Side-chain replacements in a nanobody modelled against a Chloroflexota NIPSNAP domain-containing protein

The target was a NIPSNAP domain-containing protein from a Chloroflexota bacterium, possibly one domain of a longer chain: MIWTLAAWAGWRSSQVEAAEGLNMVRHRMHVVAEMGKYREAMAWISEMNAASRKLGLPEATAWSPISGEFNYIILETEYEDLASFDASQNKFQSDPQAMAVFRRGIDWGSHSHWPKDEVLISAPTIA
The binder was a nanobody of 126 residues, and its starting sequence was: QVQLVESGGGLVQAGDSLRLSCAASGRTAIIYAVAWFRQAPGKEREFVAAIRWYYGITYYADSVRGRFTISKDNAKNTVNLRMNSLKSEDTAIYYCAAMTYRNQGDPPPEGNYDYWGQGTQVTVSS

Residues were numbered sequentially along each chain. The site on the target combined a helical surface (Leu82, Phe85, Asp86, Gln89, Phe92, Gln93, Met99, Phe102, Ile106), strand residues His27, Asp117, Glu118 and Val119, and a loop from His113 to Lys116 in which Trp114 was prominent. It was therefore partly greasy and aromatic, and partly acidic. In the starting model, binder residues Tyr32, Ala33, Ala50, Arg52, Ile57, Tyr59 and Pro107 surrounded target Trp114, while Tyr54 and Tyr55 faced the helices and Tyr101 lay along the strand. Structures and binding effects alike were computed by a structure prediction model, not measured. Each trial was compared with the template, meaning the strongest predicted design up to that point.

Trial 1 combined three replacements: Arg27 to Met and Ala50 to Phe, with Ile51 to Leu. The modelled interaction became much weaker, and the template was kept. Arg27 (CDR1) had only grazed target Leu82, and Ile51 (CDR2) only grazed Trp114, whereas Ala50 (CDR2) sat directly against Trp114. No reliable placement was obtained for the new side chains. Phe50 may have been too bulky for the space beside Trp114, but the three changes were not separated.

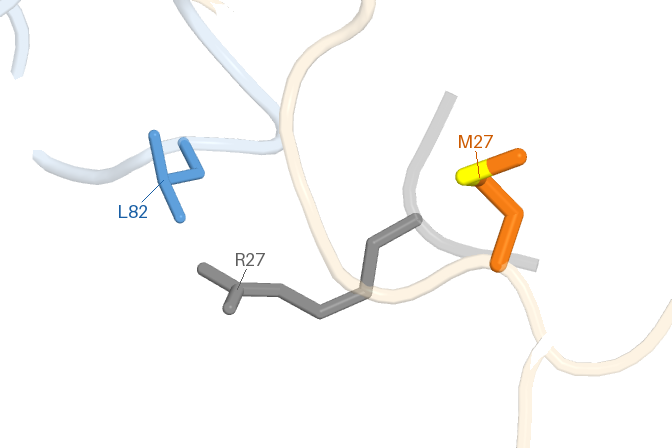
Close-up of Arg27 to Met, with the old side chain in gray, the new one in orange and target residue Leu82 in blue. Dashes in these pictures mark polar contacts in a single prediction; the description keeps to bonds found in a majority of the models.

In trial 2, the replacements were Arg52 to Thr, Tyr54 to Phe and Gln104 to Thr. The predicted effect was strongly negative, so none was carried forward. Arg52 (CDR2) had packed against Trp114, bonded to the backbone of Pro115 and formed a salt bridge with Asp117. Tyr54 (CDR2) had covered Phe85, Asp86 and Gln89 with a hydrogen bond to Asp86, and Gln104 (CDR3) had bonded to the backbone of Asp117. The model gave no dependable pose for the variant. Uncharged Thr52 could not have kept the salt bridge, a likely part of the loss.

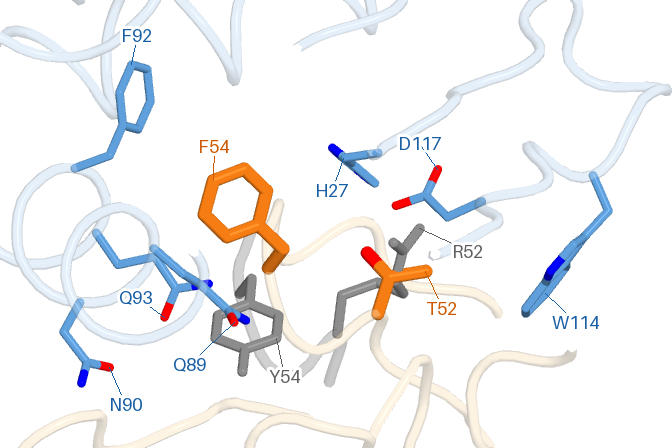
Close-up of Tyr54 to Phe and Arg52 to Thr, with target residues including Gln89, Gln93, Trp114 and Asp117.

Trial 3 brought together Tyr32 to Leu, Tyr55 to Leu and Tyr59 to Phe. Again the modelled interaction weakened greatly, and the template stood. Tyr32 (CDR1) had packed on Trp114 and bonded to the backbone of Pro115; Tyr55 (CDR2) had rested on Met29 and Phe102, and Tyr59 (CDR2) on Trp114. The variant's contacts could not be read with confidence. All three replacements removed a hydroxyl and two removed an aromatic ring, which probably suited this mixed surface poorly.

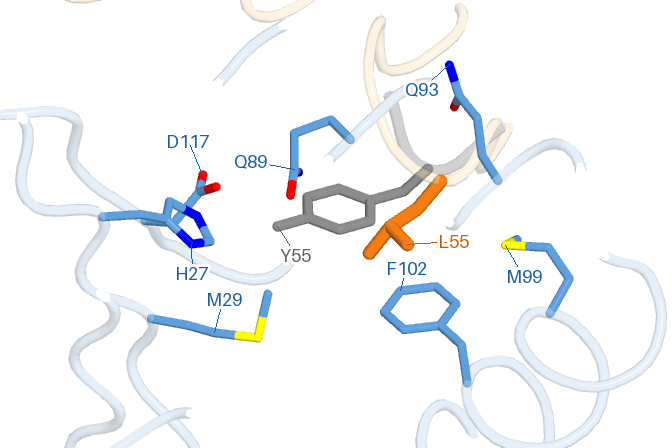
Close-up of Tyr55 to Leu, the variant laid onto the earlier design's pose, with target residues including Met29, Met99 and Phe102.

Trial 4 tested a single replacement, Tyr54 to Leu. Its predicted effect was negative, and Tyr54 was retained. Leu54 still packed on Phe85 and Gln89 but lost both the packing and the hydrogen bond to Asp86. The likely reason is that leucine is greasy enough for Phe85 but has no polar group to offer the acid.

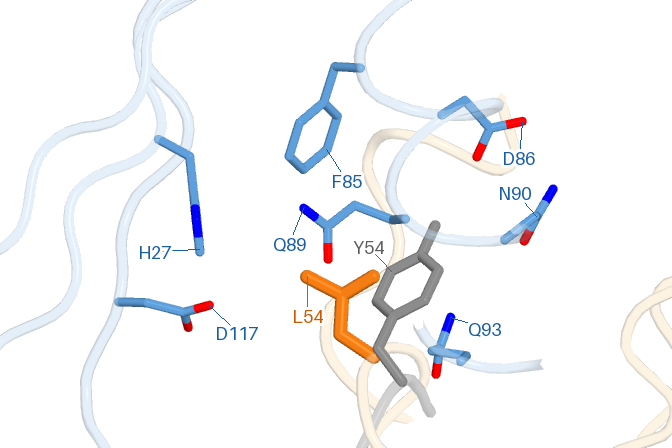
Close-up of Tyr54 to Leu, with target residues including Phe85, Asp86 and Gln89.

Trial 5 also made one replacement, Tyr55 to Arg. The modelled interaction grew stronger, and Arg55 entered the template. Tyr55 had touched Met29 and Phe102; Arg55 kept only Phe102. The listed contacts thus do not explain the gain, since the variant showed fewer of them.

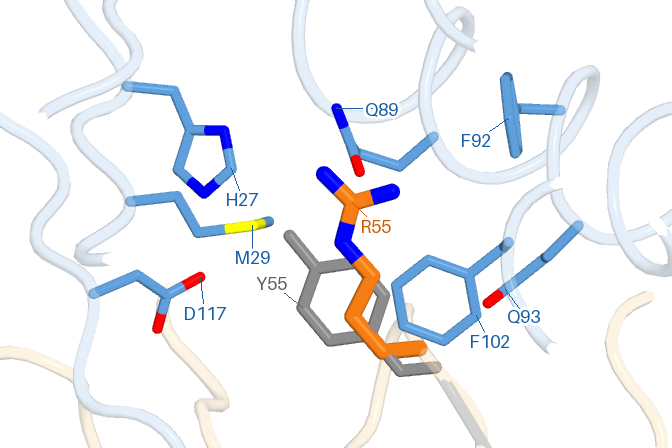
Close-up of Tyr55 to Arg, with target residues including Met29, Phe92 and Phe102.

In trial 6, Tyr32 to Arg, Arg55 to Val and Tyr101 to Arg were introduced together. A much weaker interaction was predicted, and all three were dropped. Tyr32 had been packing on Trp114 and Asp117 and bonding to the backbone of Pro115, Arg55 had packed on Phe102, and Tyr101 (CDR3) had lain against Asp117, Glu118 and Val119. No convincing pose emerged. Positive charge near two acids might have been expected to help, so charge alone does not account for this result.

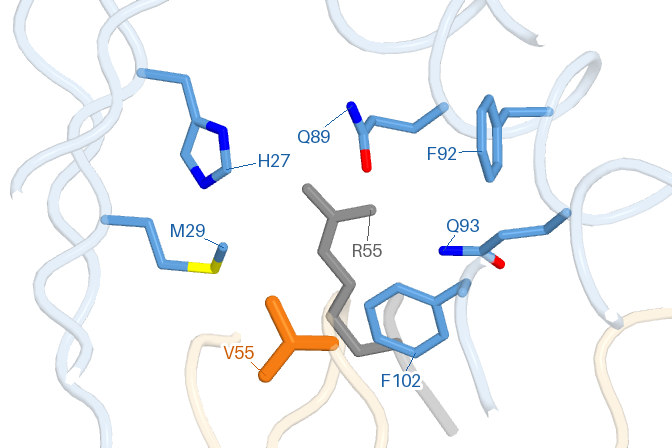
Close-up of Arg55 to Val, with target residues including Gln89, Phe92 and Phe102.

The replacements in trial 7 were Ile51 to Ala, Arg52 to Lys and Tyr101 to Trp. Here the predicted effect was strongly positive, and all three joined the template. Ala51 grazed Trp114 much as Ile51 had, and Lys52 reproduced every contact of Arg52, including the salt bridge with Asp117. Trp101 kept Asp117, Glu118 and Val119 and added His27 and Phe85. Tyr32 also exchanged its bond to the Pro115 backbone for bonds to Trp114 and Asp117. The larger aromatic surface of Trp101 may have contributed, but no single replacement can be credited.

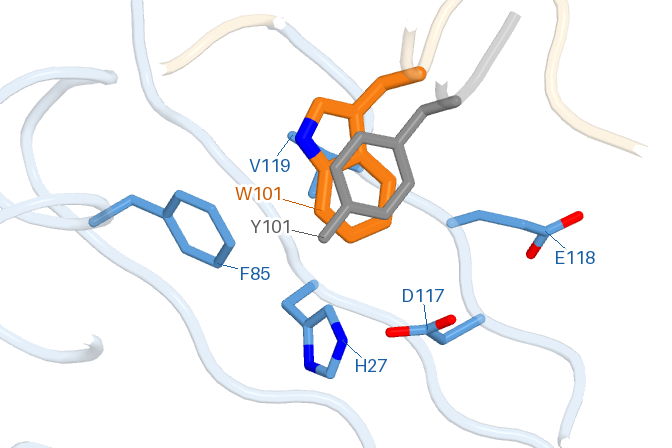
Close-up of Tyr101 to Trp, with target residues His27, Phe85, Asp117, Glu118 and Val119.

Trial 8 paired Lys52 to Thr with Tyr54 to Phe and Trp101 to Tyr. The modelled interaction was far weaker, leaving the template unchanged. Before the change, Lys52 held Asp117 and the Pro115 backbone, Tyr54 bonded to Asp86, and Trp101 covered His27, Phe85 and the strand. The variant had no trustworthy pose. Loss of the positive charge facing Asp117 is one plausible cause among the three changes.

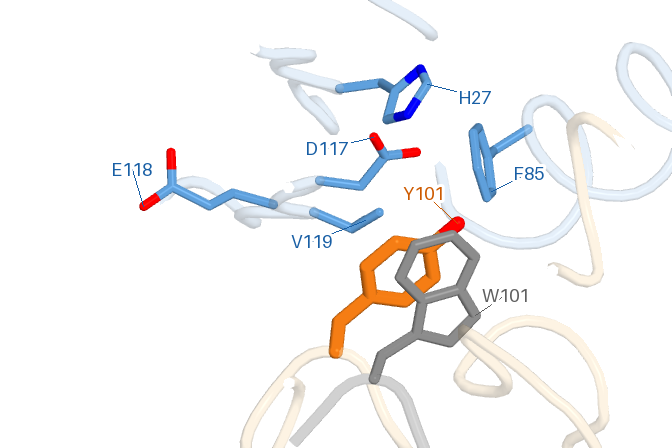
Close-up of Trp101 to Tyr, with target residues His27, Phe85, Asp117, Glu118 and Val119.

Trial 9 replaced Tyr32 with Lys and nothing else. The predicted effect was strongly negative, and Tyr32 stayed. It had packed on Trp114 and bonded to both Trp114 and Asp117, whereas Lys32 could not be placed with confidence. Lysine gives up the aromatic ring, yet its charge should suit Asp117, so the reason remains open.

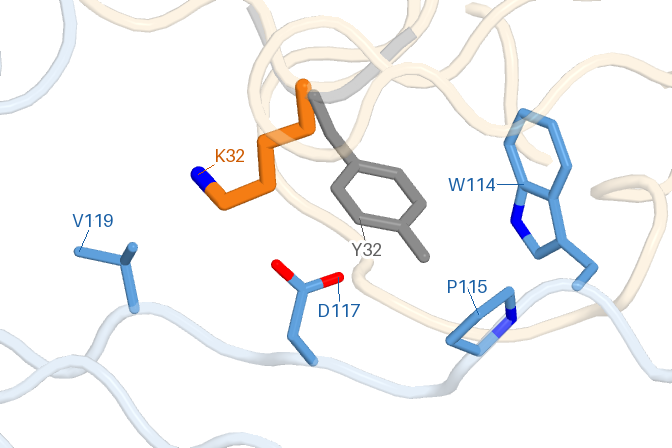
Close-up of Tyr32 to Lys, the variant laid onto the earlier design's pose, with target residues Trp114, Pro115, Asp117 and Val119.

Trial 10 made the replacement Tyr32 to Phe. The modelled interaction weakened severely, and the template was not altered. Phe32 still packed on Trp114, and on Asp117 as well, but both hydrogen bonds were gone. Because only the hydroxyl was removed, its polar contacts probably mattered in this template.

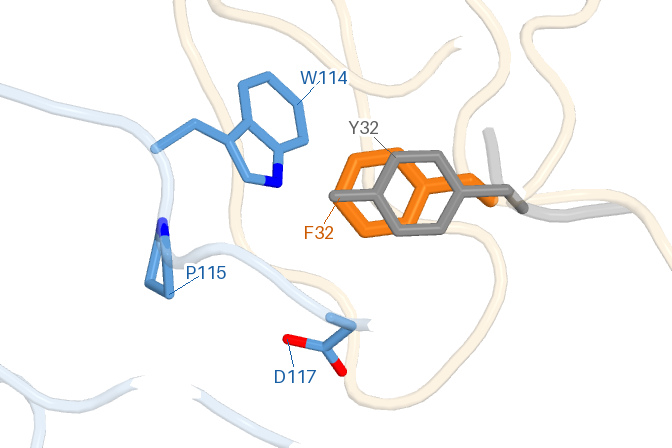
Close-up of Tyr32 to Phe, with target residues Trp114, Pro115 and Asp117.

In trial 11, Ile30 to Tyr was the sole replacement. It was predicted to be strongly unfavorable and was discarded. Ile30 (CDR1) had made only slight contact with Leu82, and Tyr30 yielded no dependable pose. The bulkier, more polar side chain may have fitted poorly at this edge.

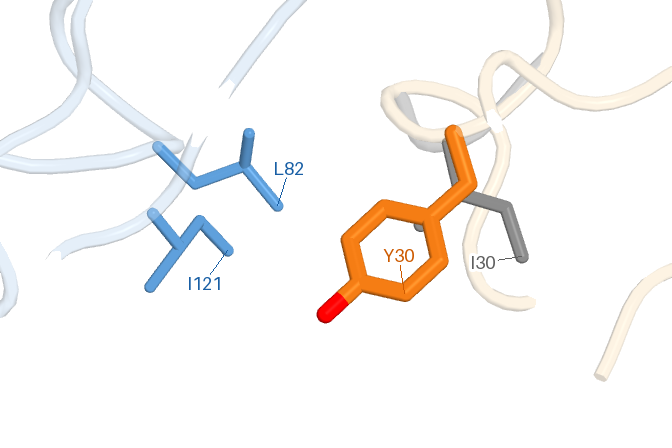
Close-up of Ile30 to Tyr, with target residues Leu82 and Ile121.

Trial 12 joined Tyr32 to Lys with Pro109 to Ala and Glu110 to Ala. The predicted effect was positive, and all three replacements passed into the template. Lys32 now bonded to the backbone of Asp117, in place of Tyr32's packing on Trp114 and its bonds to Trp114 and Asp117. Residues 109 and 110 (CDR3) had no lasting target contact before or after. Since Lys32 alone had failed in trial 9, the outcome depended on one or both CDR3 changes; removing the negative charge of Glu110 may have helped the lysine indirectly.

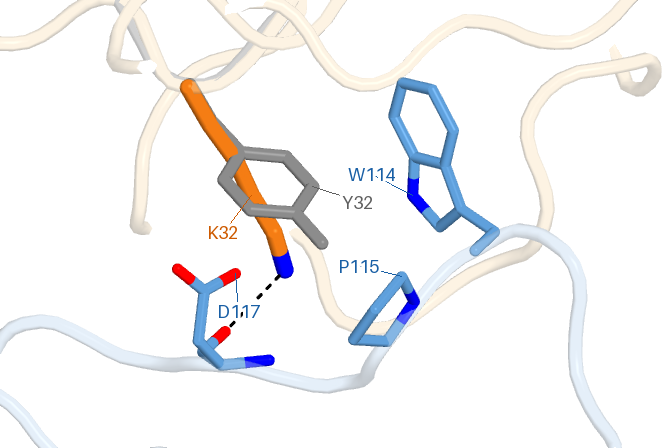
Close-up of Tyr32 to Lys, with target residues Trp114, Pro115 and Asp117.

Trial 13 comprised Tyr54 to Phe, Trp101 to Tyr and Gln104 to Thr. The modelled interaction became weaker, and the template was retained. Phe54 kept Asp86 and Gln89 but lost Phe85 and the hydrogen bond to Asp86. Tyr101 no longer reached Asp117, Thr104 made only a glancing contact with Lys116 and Glu118, and framework Asn74 stopped packing on Gln93. Lost polar and aromatic contacts probably added up, though their shares are unknown.

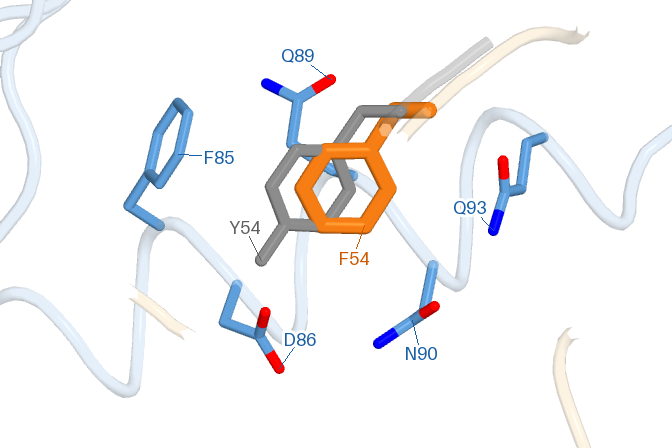
Close-up of Tyr54 to Phe, with target residues including Phe85, Asp86 and Gln89.

Trial 14 consisted of Ala29 to Ser, Tyr54 to Ala and Ile57 to Tyr. A strongly negative effect was predicted, and none was adopted. Ala29 (CDR1) had packed on Leu82 and Asp86, Tyr54 on Phe85, Asp86 and Gln89, and Ile57 (CDR2) on Phe102, Ile106 and Pro115. The variant could not be placed reliably. Ala54 would have given up both the ring and the hydroxyl, a probable but unisolated cost.

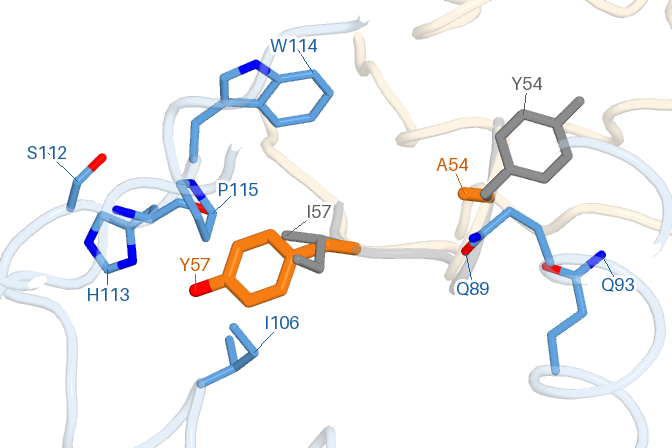
Close-up of Ile57 to Tyr and Tyr54 to Ala, the variant laid onto the earlier design's pose, with target residues including Gln89, Ile106, Trp114 and Pro115.

For trial 15, the replacements were Ala51 to Ile, Tyr54 to Phe and Trp101 to Tyr. The modelled interaction was much weaker, and the template persisted. Ile51 grazed Trp114 just as Ala51 had, and Tyr101 preserved the contacts of Trp101 while adding a hydrogen bond to Asp117. Phe54, however, left Phe85 and Asp86 for His27 and Met29, keeping only Gln89, and Asn74 again lost its packing on Gln93. The visible losses therefore lay around position 54, perhaps because phenylalanine cannot bond to Asp86.

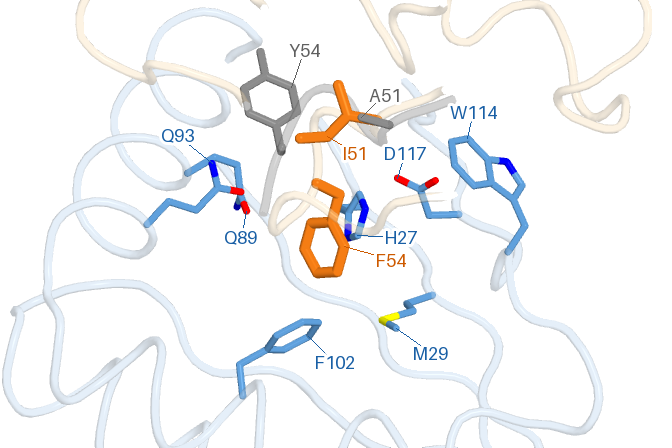
Close-up of Tyr54 to Phe and Ala51 to Ile, with target residues including His27, Met29, Gln89 and Trp114.

Trial 16 grouped Ala33 to Ile, Arg55 to Tyr and Pro107 to Leu. Its predicted effect was strongly negative, and the template remained in place. Ala33 (CDR1) and Pro107 (CDR3) had both packed on Trp114. Arg55 had bonded to Gln89, packed on Phe92, Met99 and Phe102, and bonded to Gln93 through its own backbone. No pose could be trusted for the variant. Extra bulk beside Trp114 may have been harmful, but the changes were not tested apart.

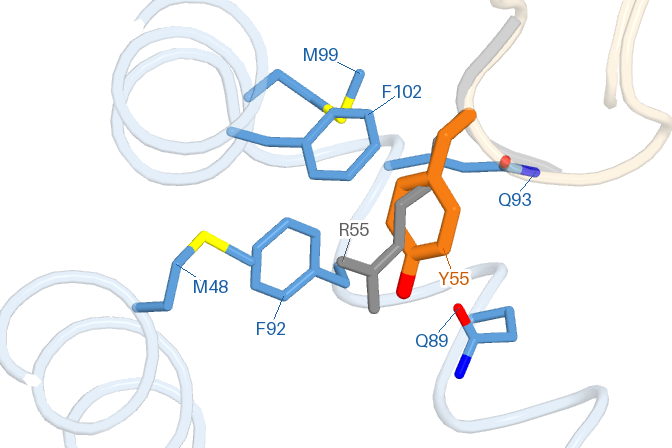
Close-up of Arg55 to Tyr, the variant laid onto the earlier design's pose, with target residues including Gln89, Phe92, Met99 and Phe102.

Trial 17 removed one side chain through Lys52 to Ala. The modelled interaction weakened greatly, and Lys52 was kept. Ala52 still packed on Trp114 but lost the bond to the Pro115 backbone and the salt bridge with Asp117; Asn74 also lost its hydrogen bond to Gln93. The missing positive charge opposite Asp117 is the likeliest reason.

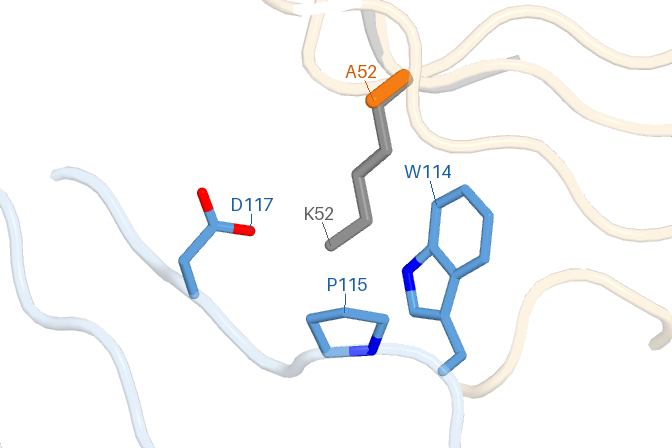
Close-up of Lys52 to Ala, with target residues Trp114, Pro115 and Asp117.

The strongest predicted design was thus the template established in trial 12, carrying Lys32, Ala51, Lys52, Arg55, Trp101, Ala109 and Ala110, with a much stronger modelled interaction than the starting nanobody: QVQLVESGGGLVQAGDSLRLSCAASGRTAIIKAVAWFRQAPGKEREFVAAAKWYRGITYYADSVRGRFTISKDNAKNTVNLRMNSLKSEDTAIYYCAAMTWRNQGDPPAAGNYDYWGQGTQVTVSS

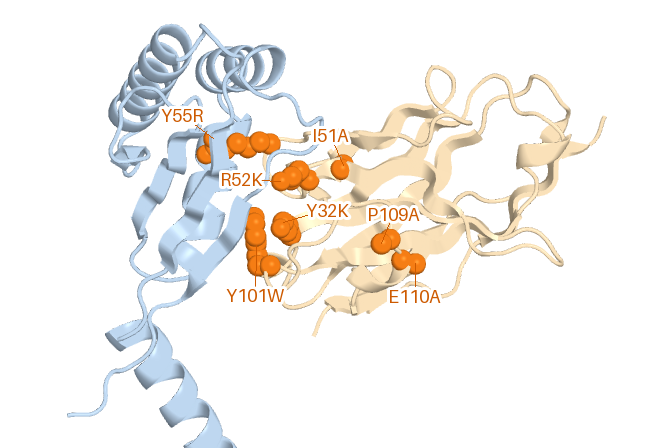
The whole final complex, with the target in pale blue, the binder in pale orange and the side chains that differ from the start as orange spheres.

Taken together, the predictions favored a binder that met this target's acids with polar or positive groups and its aromatic surfaces with well-fitted packing. Position 52 needed a long, positive side chain for Asp117: Arg and Lys both served, and Ala alone was very costly. At position 54, Tyr was preferred; Leu alone was worse, and Phe or Ala appeared only in weaker combinations. Arg was favored at position 55, although its initial gain was not explained by contacts. Trp at position 101 belonged to a much stronger combination, and returning to Tyr always accompanied losses, but its own effect was never isolated. Position 32 depended on context: Tyr needed its hydroxyl, while Lys succeeded only with Ala109 and Ala110. Small Ala33 and Ala50, together with Pro107, suited the surroundings of Trp114, and bulkier substitutes there occurred only in failed combinations. The predictions advised against Tyr at position 30, and against giving up the charge at position 52 or the hydroxyl at position 54 for the sake of greasier contact.